# Design review: an antibody Fv against the CutA homolog from Pancrustacea

Target CutA homolog: MSNGQDTRAVFVTAPSTEVAQTLAQACVNIIPGLTSVYEWEGKVQSDSESLLMIKTSDSKLSKLSEWVVQNHPYDVPEVIALPIQGGSESYINWIKETLKKAPIVKE

Starting Fv, with heavy (HC) and light (LC) chains each numbered sequentially: VH: EVQLVESGGGLVQPGGSLRLSCAASEFTVSSYFMSWVRQAPGKGLEWVSVIYKSGSTLYADSVKGRFTISRDSSKNTLYLQMNSLRAEDTAVYYCARIYFRTPFAYWGQGTLVTVSS VL: DIQMTQPPSPLFASVGDRVTITCRASQSISDKLAWYQQKPGKAPKLLIYKASTLRSGVPSRFSGSGSETEFTLTISSLQPDDFATYYCQQNYSLLATFGQGTKVEIK

The predicted pose of the binder on its target:
């Protein structure tokens, strides 16, 4: 297994699969059928959403997160990142190579 | 409280141009997705355009290529530039802001655009 | 485009009636459905979002139900202030679409 210390899995919730597709970048999975449960304004909420799992590098994380926030319809969007502790060598390498070729998304 | 005030409507001939303004108070327009929605006399609501927090834009097919949504952060104002106007563009035009997981929580009072020979 | 269909207008009712307004989507939109009230010469007012969540400050006689393709707005006991036109609107897509409206008129 390859060490994925410089790669990140970034999780973003979206209101629908259609909106999730507008946020998709490079290396992403879009997972439908998410139920989000949280407290908002003193009441428990239950939302039907979609989840994006974006794979990126540590060096690109800040720009990706900013881009997602700026292009996300929510005023307080969920954008959280986890280090990829490891993975199959060919897949980790593919992520790194794909990101080298991807331009920085600009408005 | 959050307020949106549209202006710039009026009478214009077919093929003419008009720029609508929407002045915002109590929030920064660039911090939210902002939309224009119109309503022809006696008809229903029709979404026209949205501008993202990033400045990216999306348009209804009926106005694509003729209308341009924009904003000026220094004036905290949303705009709709309408070119090549047609009779079917006659409507009250509203600006609206998306509030947490809702599409149009805040609306202006609207401004009437009449396209007539 | 996601088409939203409301039944023919007007709907005649008397003060005190239970009024039910339906809305149908041309595809599944999950719970991404909003209801608006509009009176002549006024901007639409958001009543309900996420199909059933009542906006703060909206009277409790209003309620919403449904999911996927079939949605209902209910006014449990119609008041004089409730004679208005009611629109449904999907926010499943950033290409928002509205129903044609249902006007509630005095019988």
């Amino acid at each position: 297994m390859s060490n994925g210390q410089d790669t990140r899995a970034v999780f973003v919730t979206a209101p629908s699969t259609e909106v999730a597709q507008t946020l998709a970048q490079a290396c992403v999975n879009i997972i439908p059928g998410l139920t989000s449960v949280y407290e908002w304004e003193g009441k428990v909420q239950s939302d039907s959403e979609s989840l994006l799992m974006i794979k990126t590098s540590d060096s690109k994380l800040s720009k990706l997160s900013e881009w997602v926030v700026q292009n996300h319809p929510y005023d307080v969007p969920e954008v959280i990142a986890l280090p990829i502790q490891g993975g199959s060598e060919s897949y980790i390498n593919w992520i790194k190579e794909t990101l080298k070729k991807a331009p920085i998304v600009k408005e | 409280e959050v307020q949106l005030v549209e202006s710039g409507g009026g009478l214009v001939q077919p093929g003419g141009s008009l720029r609508l303004s929407c002045a915002a108070s109590e929030f920064t327009v660039s911090s939210y997705f902002m939309s224009w929605v119109r309503q022809a006399p006696g008809k229903g609501l029709e979404w026209v355009s949205v501008i993202y927090k990033s400045g990216s834009t999306l348009y209804a097919d009926s106005v694509k290529g003729r209308f341009t949504i924009s904003r000026d952060s220094s004036k905290n104002t949303l705009y709709l530039q309408m070119n090549s106007l047609r009779a079917e563009d006659t409507a009250v035009y509203y600006c609206a802001r998306i509030y947490f997981r809702t599409p149009f929580a805040y609306w202006g009072q609207g401004t009437l655009v009449t396209v007539s020979s | 485009d996601i088409q939203m269909t409301q039944p023919p207008s007007p709907l005649f009712a008397s003060v005190g009636d239970r009024v039910t307004i339906t809305c149908r989507a041309s595809q599944s939109i999950s719970d991404k459905l909003a209801w608006y009230q509009q009176k002549p010469g006024k901007a639409p007012k958001l009543l309900i979002y996420k199909a059933s969540t009542l906006r703060s400050g909206v009277p409790s006689r209003f309620s919403g139900s449904g999911s996927e393709t079939e949605f209902t707005l209910t006014i449990s006991s119609l008041q004089p202030d409730d004679f208005a036109t009611y629109y449904c609107q999907q926010n499943y897509s950033l290409l928002a679409t509205f129903g044609q409206g249902t006007k509630v008129e005095i019988k």

All structures and binding outcomes described here come from computation, and none has been measured.

## The heavy-chain loops

HC S54D+S56L is strongly disfavored by the calculation, so the starting design remains the current lead. HC S54 rests against target Q70, shares a backbone hydrogen bond with it and also bonds to target N71, which HC S56 only grazes. The variant has no reliable pose. Larger side chains may crowd the end of this target helix, but neither mutation is tested alone.

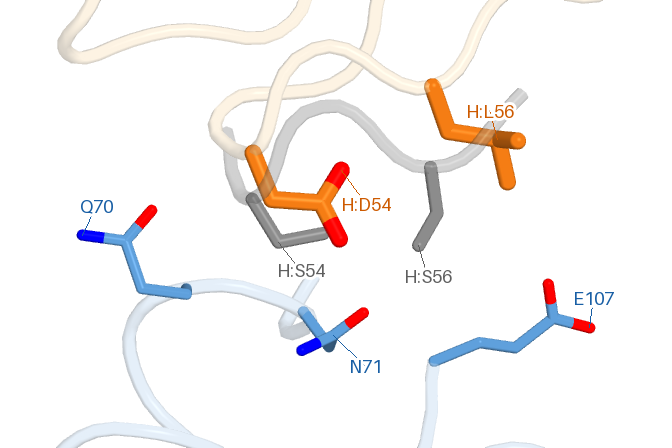
HC S54D+S56L beside target Q70, N71 and E107, with old side chains in gray, new ones in orange and target residues in blue. The close-ups each come from a single predicted structure, whose polar contacts are dashed; the discussion ignores those that don't recur across predictions.

HC Y52K+R101K is predicted to strengthen binding and becomes the current lead. Lysine at HC 52 lies against target N71, as the tyrosine does. At HC 101, lysine keeps the salt bridges to target D47 and E49 and the packing with Y74, but gives up arginine's contacts with target Y38. These contacts do not explain the gain.

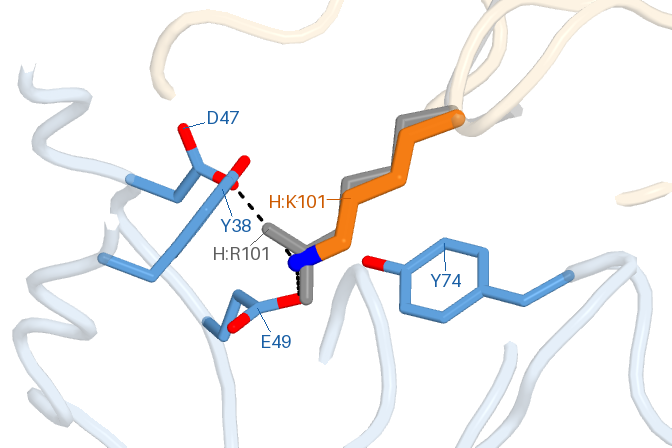
HC R101K with target Y38, D47, E49 and Y74.

With HC F33K+F100L, predicted binding weakens sharply, and the pair is dropped. In the current lead, HC F33 covers target N71, H72 and P73, while HC F100 meets target Y38 and W40. The variant cannot be placed with confidence. Losing either ring could matter, as could putting a charge into a packed site.

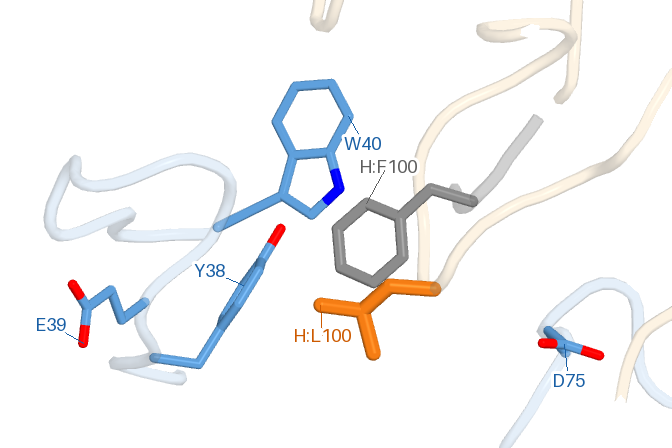
HC F100L near target Y38, W40 and D75.

## CDR-L3 and the target's S16 to T22 stretch

The calculation heavily disfavors LC Y92L+L94V, leaving the current lead unchanged. LC Y92 lies along target S16 and E18, with its backbone bonded to S16, and LC L94 fits against target V19, T22 and P73. No dependable pose emerges. Both replacements are hydrophobic but smaller, so they may fill these surfaces poorly.

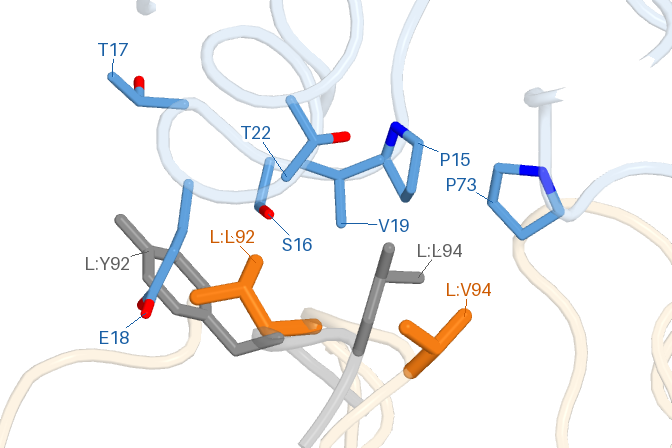
LC Y92L+L94V, overlaid on the earlier pose, with target S16, E18, V19, T22 and P73.

## CDR-H3 and the surrounding loops

HC Y32H+Y99D is predicted to boost binding, and both mutations are carried forward. At HC 32, packing against target D75 gives way to a hydrogen bond with it. HC 99 leaves target W40 and E41 to settle against D75 and bond to its backbone, while HC F100 gains a backbone hydrogen bond with target P73. Together, the new bonds seem to outweigh the cost of bringing two aspartates close.

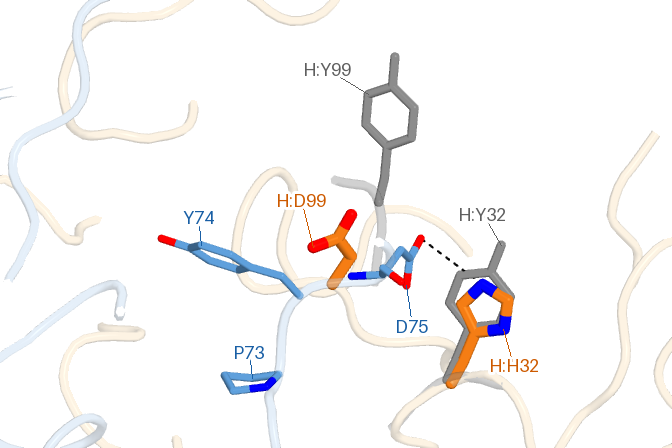
HC Y32H+Y99D with target P73, Y74 and D75, the old binder overlaid on the new pose.

HC K101V + LC K32S greatly diminishes predicted binding and is set aside. HC K101 pairs with target D47 and E49, and LC K32 donates hydrogen bonds to the target backbone at P15 and S48. The variant's pose is uncertain, but valine cannot form salt bridges and serine has far less reach than lysine. Either loss could be responsible.

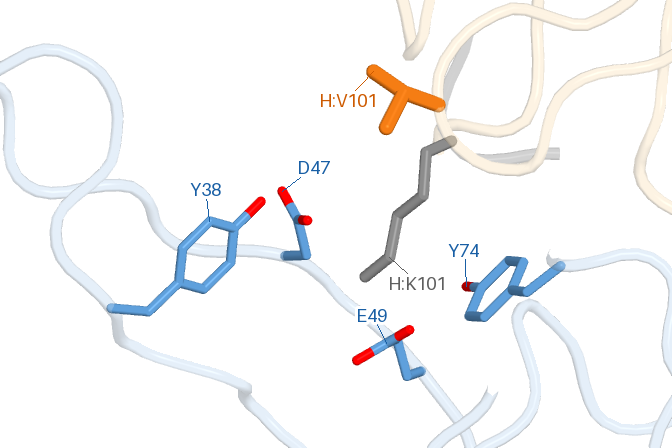
HC K101V facing target Y38, D47, E49 and Y74.

HC K101S + LC D31L is also strongly disfavored by the calculation, and the current lead stands. Serine keeps no stable contact where lysine engages target D47, E49 and Y74. Contacts from HC K52, K53 and D99 also disappear. Because LC 31 only brushes target S48 before and after, the missing positive charge at HC 101 is the likelier cause.

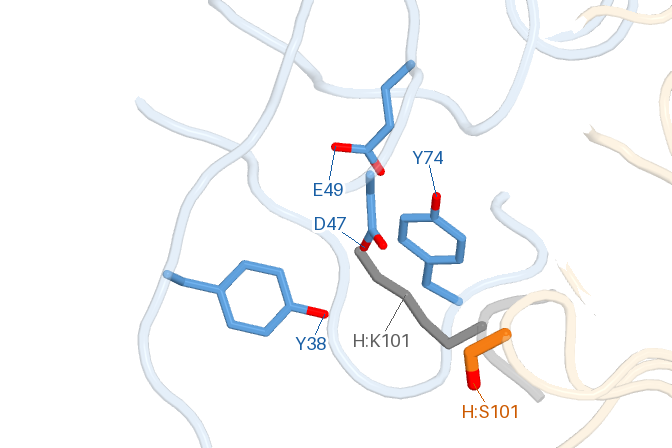
HC K101S alongside target Y38, D47, E49 and Y74.

HC T102I + LC N91Y is favored by the calculation and becomes the current lead. Threonine at HC 102 makes no lasting contact, whereas isoleucine reaches target W40, a natural partner for a hydrophobic side chain. Packing also appears between HC H32 and target D75, and between HC D99 and target Y74. LC 91 has no consistent target contact in either form, though tyrosine could help indirectly by supporting the loops.

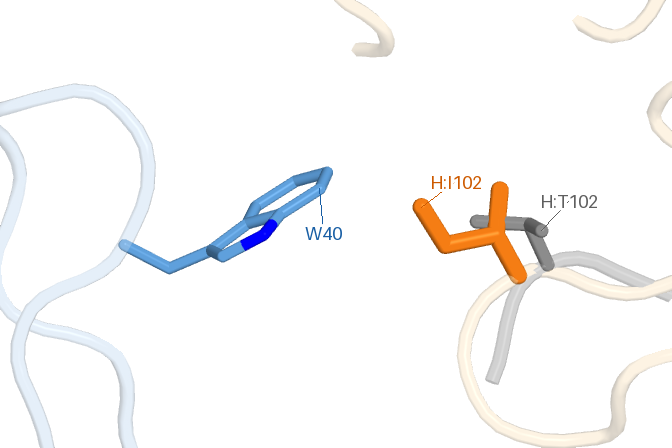
HC T102I next to target W40.

For HC K52L+D99E, the prediction is much weaker binding, and neither mutation is kept. HC 52 only skims target Q70 and N71 as either residue. Glutamate at HC 99, however, loses aspartate's packing with target Y74 and its bond to the D75 backbone. HC H32 and F100 lose contacts too, including the backbone bond to target P73. One extra methylene may be enough to upset this network.

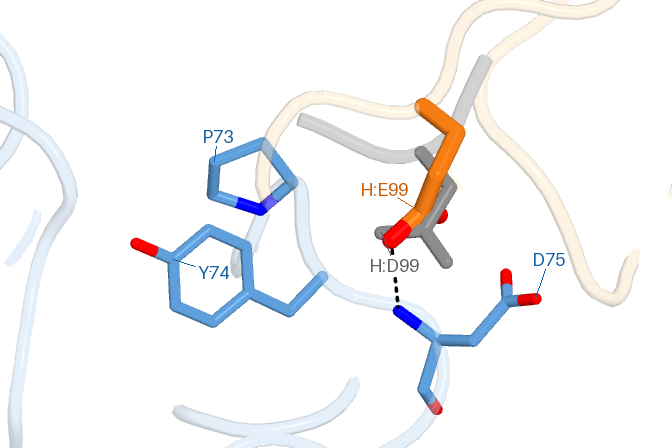
HC D99E with target P73, Y74 and D75.

HC I102L + LC L94P is predicted to diminish binding severely, so the current lead is retained. The mutations alter two hydrophobic contacts: HC I102 with target W40, and LC L94 with target V19, T22 and P73. Proline has less reach and constrains the backbone, making it the more obvious suspect, but without a trustworthy pose or separate tests this remains a guess.

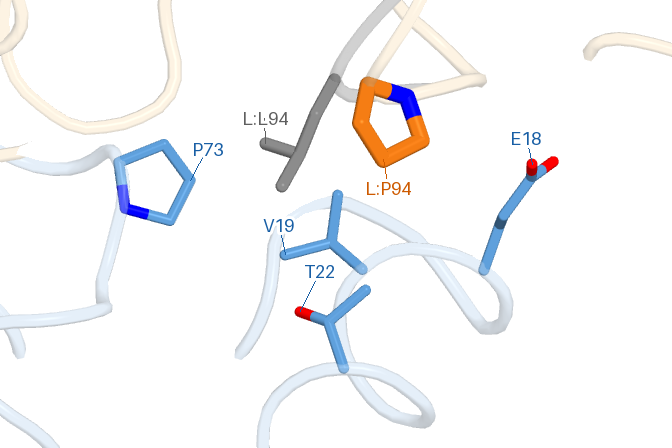
LC L94P, overlaid on the earlier pose, near target E18, V19, T22 and P73.

HC I98M + LC Y49G weakens predicted binding and is not adopted. HC 98 stays at the margin, grazing target P73 as isoleucine and both P73 and D75 as methionine. The framework residue LC Y49 loses a faint contact with target W40. Such small differences hardly explain the result, though removing a tyrosine could leave nearby loops less supported.

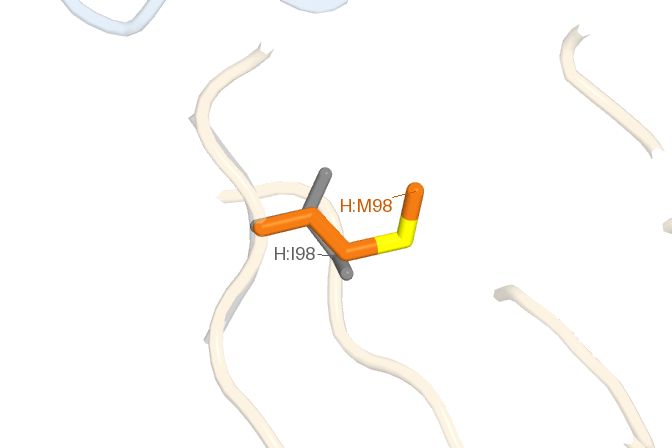
HC I98M, with no target residue close enough to be drawn.

HC I98V+K101R is predicted to strengthen binding, and this variant takes over as the current lead. Valine at HC 98 remains peripheral, just touching target P73 and D75. Arginine preserves lysine's contacts with target D47, E49 and Y74 and adds a salt bridge to target E78. Its broad guanidinium group plausibly suits this acidic cluster. Still, the reverse mutation belongs to an earlier favored pair, so any advantage may depend on the surroundings or come from HC V98.

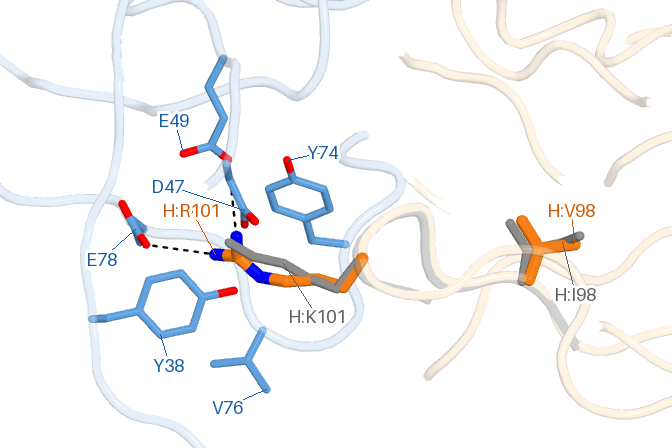
HC I98V+K101R with target Y38, D47, E49, Y74 and E78.

## The target's V69 to D75 stretch and CDR-L1

The calculation disfavors HC F33V + LC S30G, and the current lead holds. Valine retains contact with target P73 but loses the phenylalanine's packing with N71 and H72, and HC H32 no longer packs against target D75. LC 30 gives up only a glancing contact with target S48, so the missing ring probably matters more.

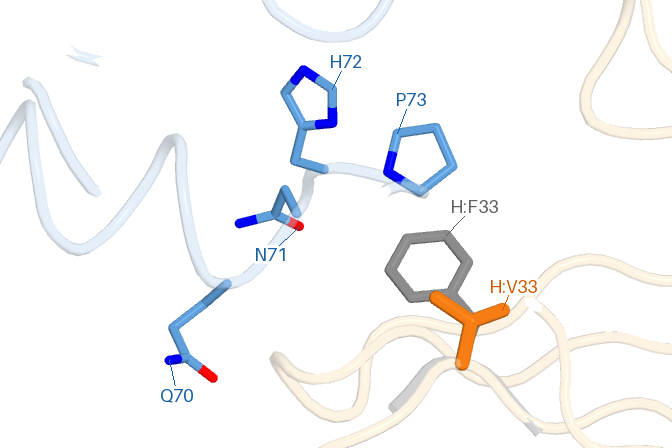
HC F33V beside target Q70, N71, H72 and P73.

HC K53L + LC D31N brings a large drop in predicted binding and is discarded. HC K53 bonds to the target backbone at V69, H72, Y74 and D75, and its own backbone bonds to that of target Q70. LC D31 scarcely reaches target S48. No reliable pose is available, but leucine's side chain cannot donate hydrogen bonds, which points to HC 53.

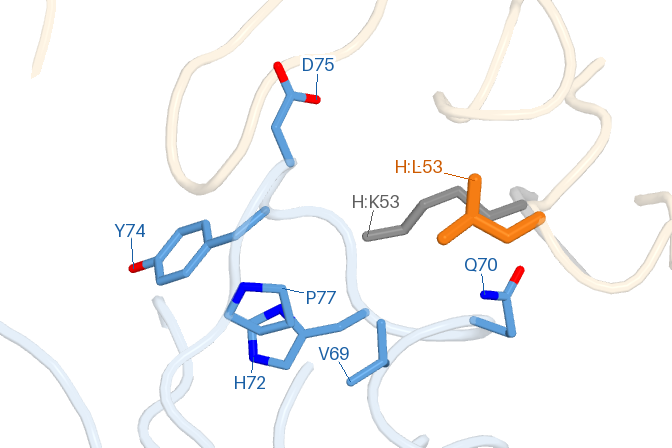
HC K53L, overlaid on the earlier pose, with target V69, Q70, H72, Y74 and D75.

HC F100L + LC Q27E leaves predicted binding essentially unchanged, and the current lead stays. Leucine loses target V19 but keeps the packing with P15, P73 and Y74 and the backbone bond to P73. LC 27 loses a marginal contact with target E18. A ring therefore seems dispensable at HC 100. This casts suspicion on HC F33K in the earlier F33K+F100L variant, although HC 100 has different neighbors there.

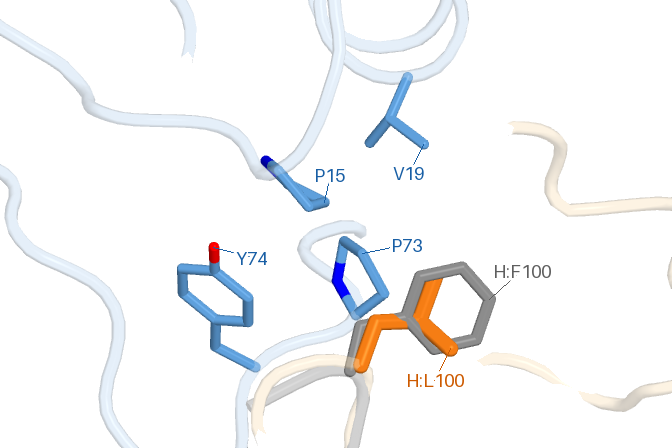
HC F100L among target P15, V19, P73 and Y74.

## The whole interface

The best design carries HC Y32H+Y52K+I98V+Y99D+T102I and LC N91Y, with HC 101 back at its original arginine. It is predicted to bind far more strongly than the starting Fv, and its interface is modelled with confidence.

Final sequence: VH: EVQLVESGGGLVQPGGSLRLSCAASEFTVSSHFMSWVRQAPGKGLEWVSVIKKSGSTLYADSVKGRFTISRDSSKNTLYLQMNSLRAEDTAVYYCARVDFRIPFAYWGQGTLVTVSS VL: DIQMTQPPSPLFASVGDRVTITCRASQSISDKLAWYQQKPGKAPKLLIYKASTLRSGVPSRFSGSGSETEFTLTISSLQPDDFATYYCQQYYSLLATFGQGTKVEIK

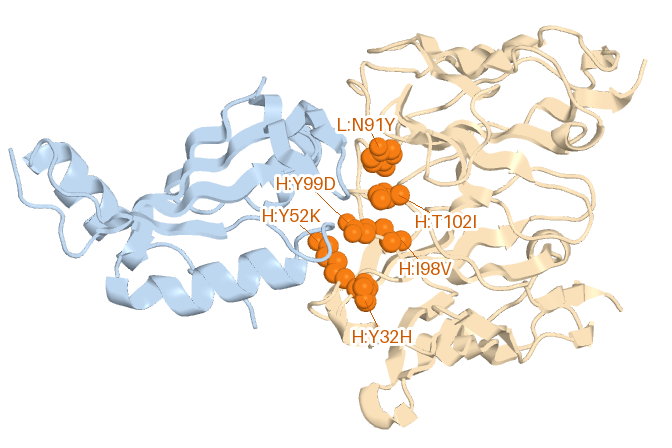
The final complex, with the target in pale blue, the binder in pale orange and side chains that differ from the start as orange spheres.

Every variant changes two residues, so preferences at single positions are inferences. The predictions favor a long, positive side chain at HC 101, facing target D47, E49 and E78. They also favor hydrogen bonding along target V69 to D75, supplied by lysine at HC 53, serine at HC 54, histidine at HC 32 and the short aspartate at HC 99. LC K32, K50 and S93 add polar contacts to target S48, D47 and E18 respectively, though the last two positions are untested.

For packing, the predictions favor an aromatic ring at HC 33 over target N71 to P73, tyrosine at LC 92 against target S16 and E18, and leucine at LC 94 against target V19, T22 and P73. HC 100 appears to accept phenylalanine or leucine. HC I102 belongs to a favored pair, but its contact with target W40 is not among the main ones in the final model.

The changes to avoid, by these predictions, are removing the positive charge at HC 53, HC 101 or LC 32, lengthening HC 99, enlarging HC 54 and 56 together, and shrinking the packing residues at HC 33, LC 92 and LC 94.